Student: The target is a thiol-disulfide oxidoreductase from Actinomycetota: MSRAAQSALLYDEACGFCRWSLDKILAWDRGKRVRPVAIQSGEGSRLLAPIAPDARLDSWHLVRDDGRLFSAGAAAEPLARLLPGGRPLAALFAAFPGVTERAYGLVARHRFLLARLLRVDANCQVRPRA

The starting design is a 76-residue minibinder: PPPPPPERRRRMRRDFRRFLRAFARPARAALGEEGDEPDEEEVFRLLPRLAEKGHPELVALFQIGMFLLILNYIPD

Backbone model:
């Protein structure tokens, strides 16, 4: 049994909000239970073989070490369970699975607005000038 | 002399309570229960009622708000 009993979190490397979210999740993951894999990579293609290629970029995906695949809102509970102190959040997602799917869709549709609002608090809209 | 608690955790707890209060007003309005200043713990009891009474979008906003609040306090 490898110490890399890690789940793969597949993300869109071309999406700034997705990268921001990933960086936060990885910082939260002090136990190193999550391994990031770009959907666009060769490993991403192998892990997402059950997903049609043109649907792979539609959402994030979580692939557990046993091969179980979760996409979009369905990945929220299993991801939260991996994170330190994340069990209450996982329970919230699991209690309302249809709502969790809608919540994911809402975030995905408004990812640029959310990035702006969060970056205003964090001073993240930097355009360096001479 | 004991060190003070981490300021980041204190800010997170304050912002969490503020988020709960800000959510409770529209949640109570959707259930027809406006009037009182909300008890913070009462908000968690509103979620199943909101889902049952045809307000799943409010539960979705709560989920989003909780998740983003947590992420905001994770260091870069």
């Amino acid at each position: 049994m490898s110490r890399a009993a890690q789940s793969a979190l597949l993300y869109d490397e071309a999406c700034g909000f997705c990268r921001w979210s990933l960086d936060k999740i990885l910082a939260w993951d002090r136990g190193k239970r999550v391994r990031p894999v770009a959907i666009q990579s060769g490993e991403g293609s192998r892990l997402l073989a059950p997903i049609a290629p043109d649907a792979r970029l539609d959402s994030w995906h979580l692939v557990r070490d046993d091969g179980r695949l979760f996409s979009a809102g369905a990945a929220a509970e299993p991801l939260a369970r991996l994170l330190p102190g994340g069990r209450p959040l996982a329970a919230l997602f699991a209690a309302f699975p249809g709502v969790t799917e809608r919540a994911y869709g809402l975030v995905a549709r408004h990812r640029f607005l959310l990035a702006r609002l969060l970056r205003v608090d964090a001073n993240c809209q930097v355009r360096p000038r001479a | 002399p004991p060190p003070p608690p981490p300021e980041r955790r204190r800010r997170m707890r304050r912002d969490f309570r503020r988020f709960l209060r800000a959510f409770a007003r529209p949640a109570r309005a959707a259930l027809g229960e406006e009037g009182d200043e909300p008890d913070e713990e009462e908000v968690f009891r509103l979620l199943p009622r909101l889902a049952e009474k045809g307000h799943p979008e409010l539960v979705a906003l709560f989920q989003i708000g909780m998740f983003l609040l947590i992420l905001n306090y994770i260091p870069d």

How does it sit?

Tutor: All the structures and outcomes here are computed, not measured. The binder lays its third helix along a largely hydrophobic surface. At one end, binder Glu57 forms a salt bridge with target Arg102. In the middle, binder Gln63 hydrogen-bonds to target Thr100 and the Leu92 backbone. At the other end, binder Ile70, Leu71 and Ile74 gather around target Trp28. From the second helix, Leu47 and Ala51 rest on target Phe96.

Student: Each step makes swaps in the binder's working design, the best so far. Does it outperform the start with isoleucine in place of Val43, valine in place of Ile64 and methionine in place of Leu71?

Tutor: No, it is predicted to underperform, and has no reliable pose. Val43 has no steady target contact, but Ile64 touches target Ala103, Leu106 and Val107, and Leu71 touches target Trp20, Lys24 and Trp28. Shortening one and making the other more flexible may loosen both patches.

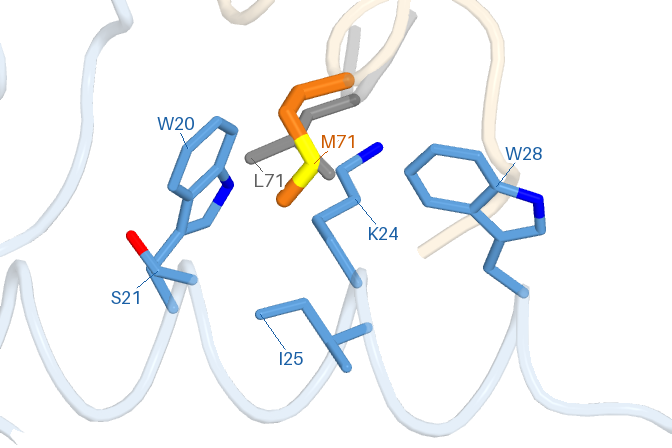
Methionine in place of Leu71 near target Trp20, Lys24 and Trp28, with the old side chain gray, the new one orange and target residues blue. In every panel, a dashed line is a polar contact in that particular model; a bond that most other predictions lack is treated as absent in the text.

Student: Briefly, phenylalanine in place of Leu47, arginine in place of Pro75, and binding?

Tutor: Greatly impaired, in the prediction. Leu47 lies against target Phe96, while Pro75 only grazes target Lys24 and Ala27. The variant's placement is too uncertain to show which swap is responsible.

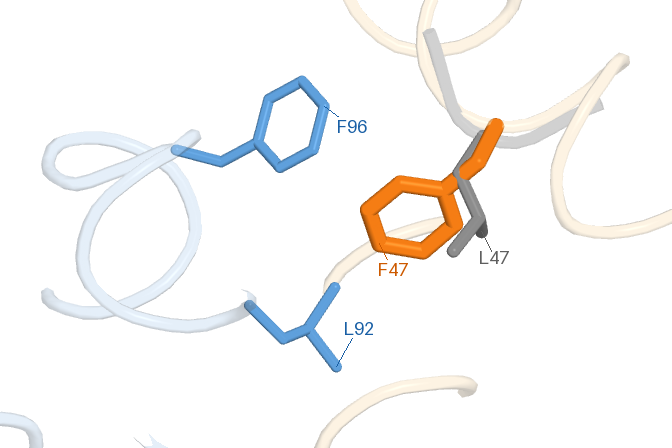
Phenylalanine in place of Leu47, beside target Leu92 and Phe96.

Student: What is your estimate for valine in place of Ala51 and glutamate in place of Gln63?

Tutor: They strengthen binding, by this estimate, and both are carried forward. Val51 offers target Phe96 more hydrophobic surface. Glu63 gives up the bond to the target's Leu92 backbone, as it has no hydrogen to donate, but keeps the bond to Thr100 and packs against Leu92, Phe93 and Thr100. Either swap could supply the gain.

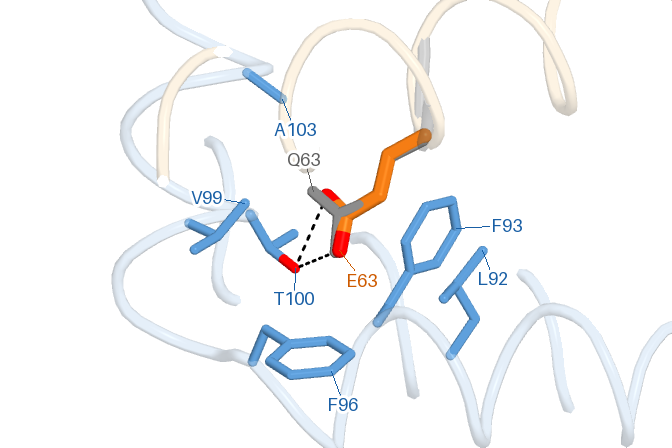
Glutamate in place of Gln63, among target Leu92, Phe93 and Thr100.

Student: Is affinity lost or gained with isoleucine in place of Leu47, aspartate in place of Glu63 and glutamine in place of Leu71?

Tutor: Much predicted affinity is lost, and no dependable pose emerges. The swaps alter the shape beside target Phe96, shorten the reach toward target Thr100 and put a polar group by target Trp28. This step cannot separate those effects.

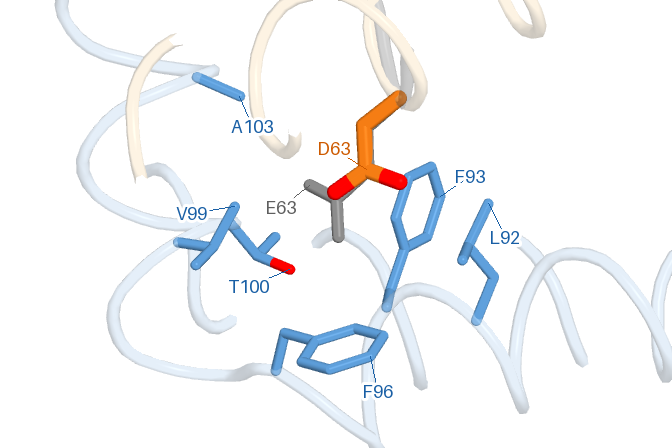
Aspartate in place of Glu63 near target Phe93 and Thr100, with the variant laid onto the earlier design's pose.

Student: Does binding weaken with phenylalanine in place of Met12, tryptophan in place of Ile74 and asparagine in place of Asp76?

Tutor: No, it is predicted to strengthen, and all three join the working design. Trp74 keeps the backbone hydrogen bond to target Lys24 and the contacts with Ala27 and Trp28, while its packing shifts from Lys24 to Arg30. Asn76 trades a salt bridge with target Lys24 for a hydrogen bond. Position 12 has no steady target contact either way. The broad tryptophan ring is a plausible contributor, but isn't isolated.

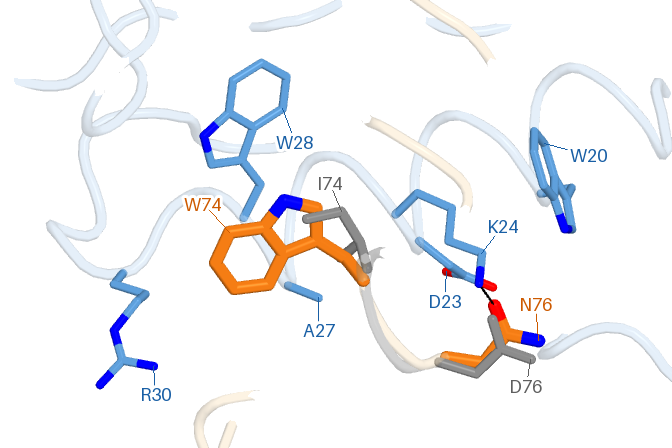
Tryptophan in place of Ile74 and asparagine in place of Asp76, near target Lys24, Trp28 and Arg30.

Student: Is leucine in place of Ile64 expected to enhance or reduce affinity?

Tutor: It is expected to reduce it sharply. Isoleucine touches target Ala103, Leu106 and Val107, whereas leucine keeps only Val107. Farther along, binder Leu71 loses target Trp20, and binder Trp74 loses its bond to target Lys24. The two isomers differ in where they branch, so this patch seems to select for shape.

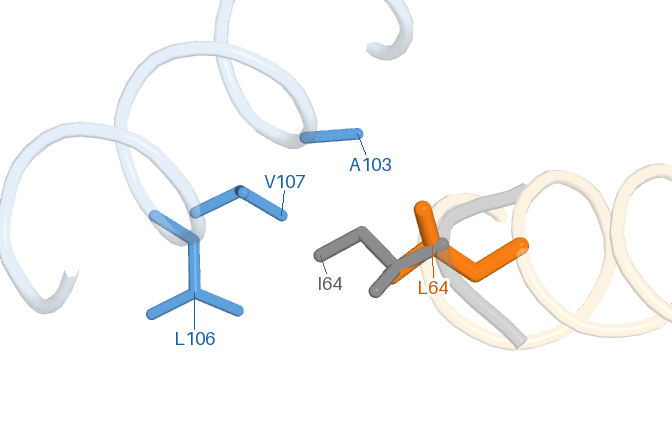
Leucine in place of Ile64, facing target Ala103, Leu106 and Val107.

Student: Is the working design outperformed by a variant with tryptophan in place of Leu47, arginine in place of Pro48 and alanine in place of Phe62?

Tutor: No, the variant's predicted binding is far poorer. Trp47 and Arg48 still touch target Phe96, and Trp47 adds Leu92. But Ala62 loses the phenylalanine's contact with target Leu92, and binder Trp74 leaves target Ala27 and Arg30. Extra bulk on the second helix apparently doesn't replace what the third gives up.

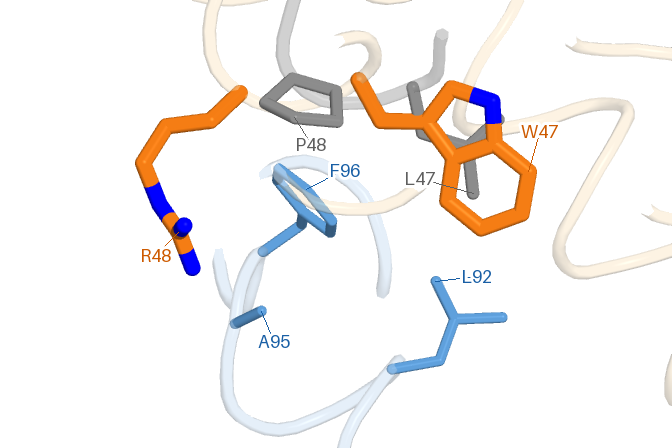
Tryptophan in place of Leu47 and arginine in place of Pro48, near target Leu92 and Phe96.

Student: And binding with alanine in place of Val51, glutamine in place of Glu63 and isoleucine in place of Trp74?

Tutor: Impaired, as modelled. These restore three starting residues. Ala51 still touches target Phe96, and Gln63 bonds to the target's Leu92 and Thr100 backbones, but Ile74 doesn't reach target Arg30. The extra hydrogen bonds don't secure a better result, and the reversals matter as a group.

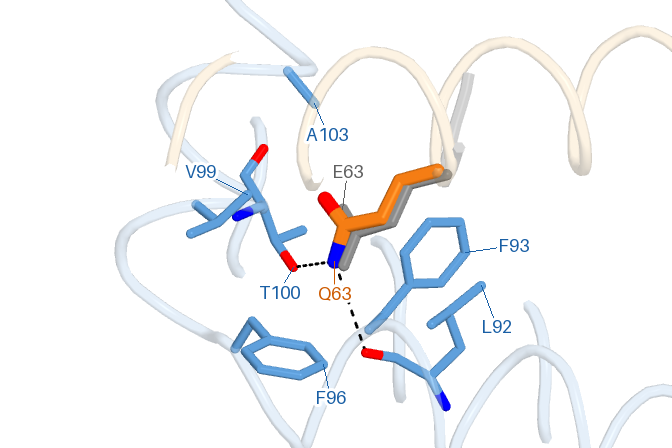
Glutamine in place of Glu63, near target Leu92, Phe93 and Thr100.

Student: Would tyrosine in place of Pro56 and methionine in place of Trp74 strengthen, weaken or preserve binding?

Tutor: They roughly preserve it, by this estimate, so the working design stands. Tyr56 keeps target Arg102 and adds Val99. Met74 holds target Lys24 and Trp28 but loses Ala27 and Arg30. A gain may offset a loss, or both swaps may be neutral.

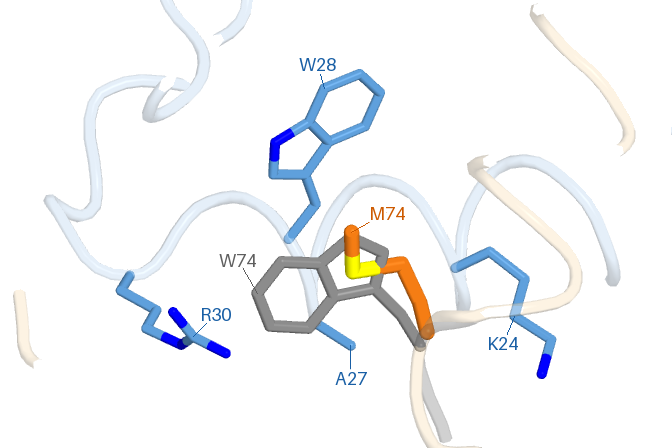
Methionine in place of Trp74, near target Lys24, Trp28 and Arg30.

Student: Does leucine in place of Glu57 lose or gain affinity?

Tutor: Neither, in the prediction, and Glu57 stays. The salt bridge with target Arg102 disappears, and leucine merely brushes target Leu106. The bridge seems to contribute little, perhaps because water competes for charges at an interface's edge.

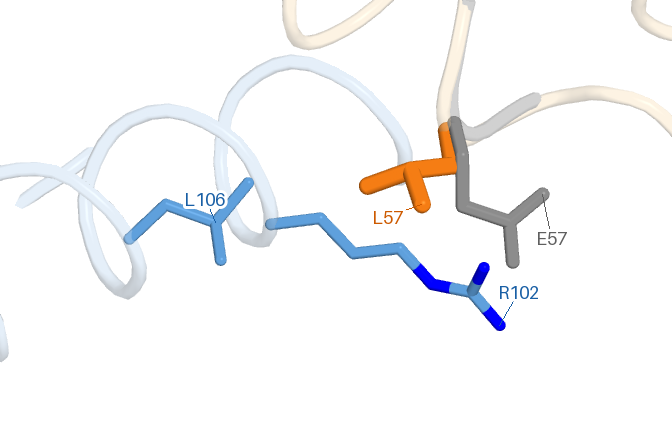
Leucine in place of Glu57, near target Arg102 and Leu106.

Student: Do alanine in place of Pro3 and tyrosine in place of Leu68 weaken binding?

Tutor: Yes, predicted binding falls a long way. Ala3 scarcely reaches target Arg30, where proline packs, and Tyr68 loses leucine's contact with target Phe17. Binder Phe67, Leu71 and Trp74 also lose target Leu89, Trp28 and Arg30 respectively. The larger ring may unseat the helix, though Ala3 could share the blame.

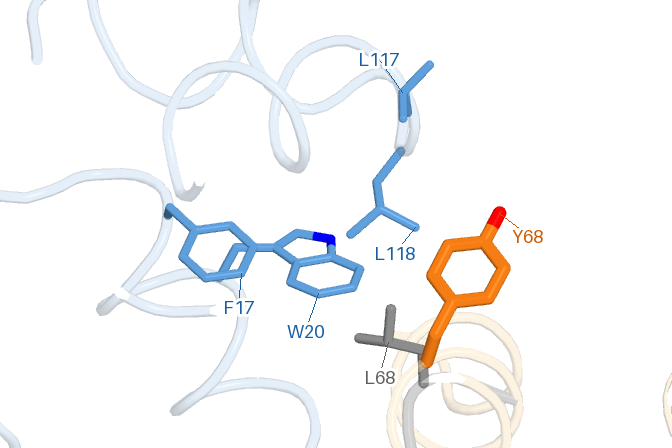
Tyrosine in place of Leu68, near target Phe17 and Trp20.

Student: What is expected of methionine in place of Glu63?

Tutor: It is expected to reduce affinity. Methionine touches more of the target, adding Phe96, Val99 and Ala103, but loses the hydrogen bond to Thr100. That hydroxyl probably needs a polar partner, even among hydrophobic neighbors.

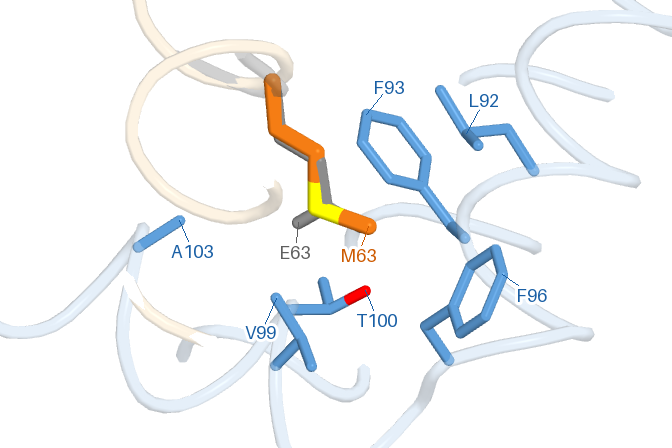
Methionine in place of Glu63, among target Phe96, Val99, Thr100 and Ala103.

Student: Does the variant with leucine in place of Ile70 outperform the working design?

Tutor: It does in the prediction, so Leu70 is kept. Both residues touch target Trp28 and Leu89, and the differences lie nearby. Binder Met66 gains target Leu92 and binder Phe67 gains target Ile25, although Trp74 loses target Ala27 and its bond to Lys24. Leucine's shape and greater liking for helices may seat this stretch better.

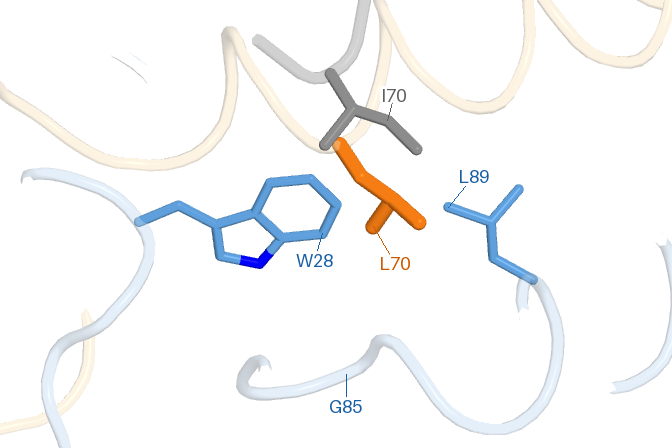
Leucine in place of Ile70, by target Trp28, Gly85 and Leu89.

Student: Briefly, what of glutamate in place of Pro6, arginine in place of Asp15 and serine in place of Pro75?

Tutor: Predicted binding improves, and all three are carried forward. Positions 6 and 15 have no steady target contact before or after, and Ser75, like the proline, only skims the surface. However, binder Trp74 now bonds through its backbone to target Arg30, bonds to the target's Pro84 backbone and packs against Gly85. Removing the neighboring proline may let it settle, though the first-helix swaps could help too.

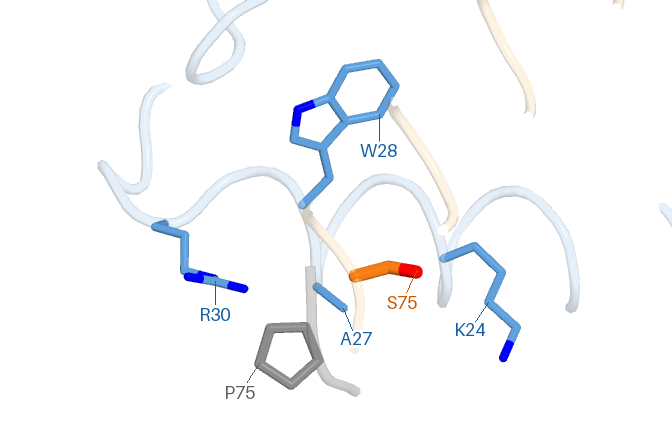
Serine in place of Pro75, near target Lys24, Ala27, Trp28 and Arg30.

Student: What is your estimate for glutamate in place of both Val59 and Ala60, with phenylalanine in place of Leu70?

Tutor: Binding weakens greatly, by this estimate. Both glutamates form salt bridges with target Arg102, but Glu59 loses target Phe96. Phe70 keeps target Trp28 and Leu89, while binder Trp74 loses its bond to target Pro84. Crowding charges onto a hydrophobic surface may cost more than the bridges repay, or the larger ring may disturb the fit.

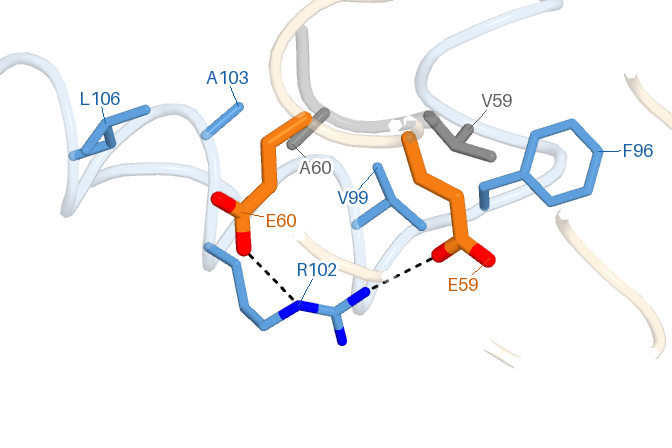
Glutamate in place of Ala60 and Val59, near target Phe96, Val99 and Arg102.

Student: Is affinity gained or lost with phenylalanine in place of Leu47, lysine in place of Glu57 and phenylalanine in place of Leu61?

Tutor: A great deal is lost, as modelled. Phe47 adds target Leu92 to its Phe96 contact, but neither Lys57 nor Phe61 holds the target. Binder Pro48, Ala60 and Ile64 lose target Phe96, Ala103 and Val107 respectively. Since the Glu57 bridge seems dispensable, likelier causes are the added bulk or a positive charge near target Arg102.

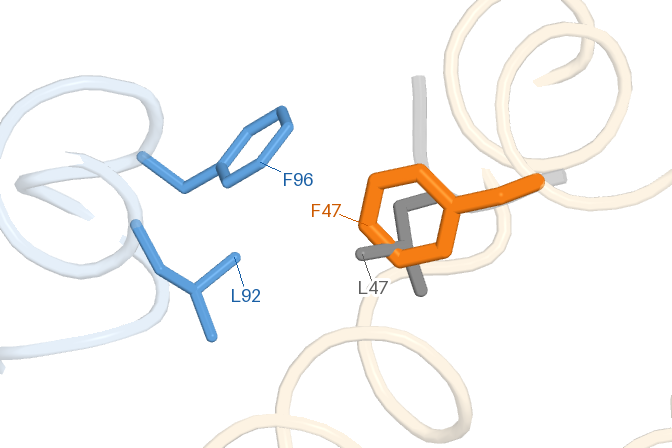
Phenylalanine in place of Leu47, beside target Leu92 and Phe96.

Student: Does valine in place of Pro38 weaken binding?

Tutor: No, predicted binding looks unaffected, and Pro38 stays. Neither residue makes steady contact with the target from this loop.

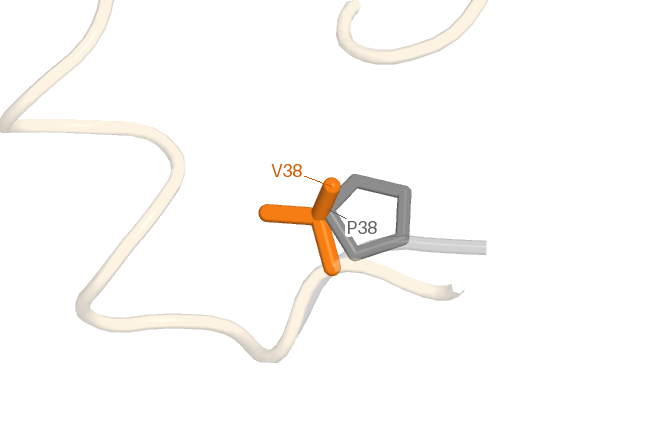
Valine in place of Pro38, with no target residue close enough to be drawn.

Student: Is aspartate in place of Glu63, on its own, expected to enhance or reduce affinity?

Tutor: It is expected to reduce it severely, leaving no trustworthy pose. Aspartate has the same charge but is one carbon shorter, so it probably cannot both reach target Thr100 and pack against Leu92 and Phe93. This swap might also account for the earlier loss in the trio containing it.

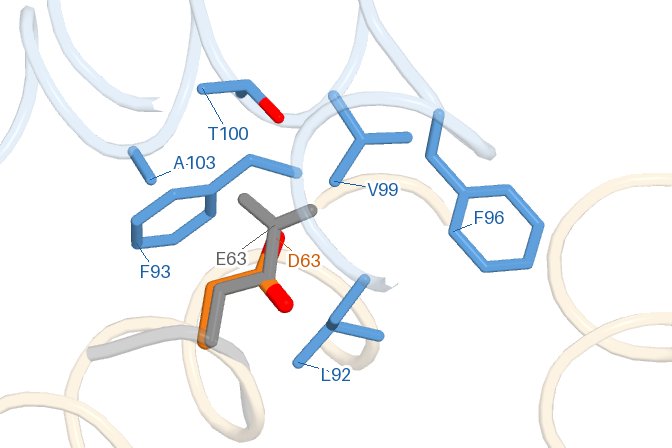
Aspartate in place of Glu63 near target Leu92, Phe93 and Thr100, with the variant laid onto the earlier design's pose.

Student: Which design comes out best?

Tutor: The one carrying Glu6, Phe12, Arg15, Val51, Glu63, Leu70, Trp74, Ser75 and Asn76. It is predicted to bind far better than the start, with a confidently modelled interface: PPPPPEERRRRFRRRFRRFLRAFARPARAALGEEGDEPDEEEVFRLLPRLVEKGHPELVALFEIGMFLLLLNYWSN

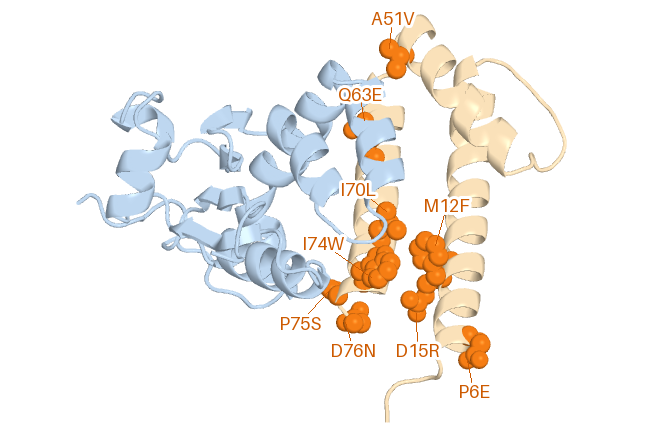
The whole final complex, with the target pale blue, the binder pale orange and side chains that differ from the start as orange spheres.

Student: So what does this target want from a binder?

Tutor: The predictions favor a closely fitted hydrophobic helix with a long polar residue in its middle. Single swaps give the firmest evidence: glutamate at binder position 63 to reach target Thr100, isoleucine at 64 against target Ala103, Leu106 and Val107, and leucine at 70 against target Trp28 and Leu89.

Grouped swaps, less decisively, favor leucine at 47 and valine at 51 and 59 around target Phe96, phenylalanine at 62 on target Leu92, and leucine at 68 and 71. They also favor tryptophan at 74, spanning target Trp28, Arg30 and Pro84, followed by serine.

The predictions argue against aspartate or methionine at 63 and leucine at 64. They also suggest avoiding aromatic rings at 47 or 68, and trading hydrophobic packing for more salt bridges to target Arg102.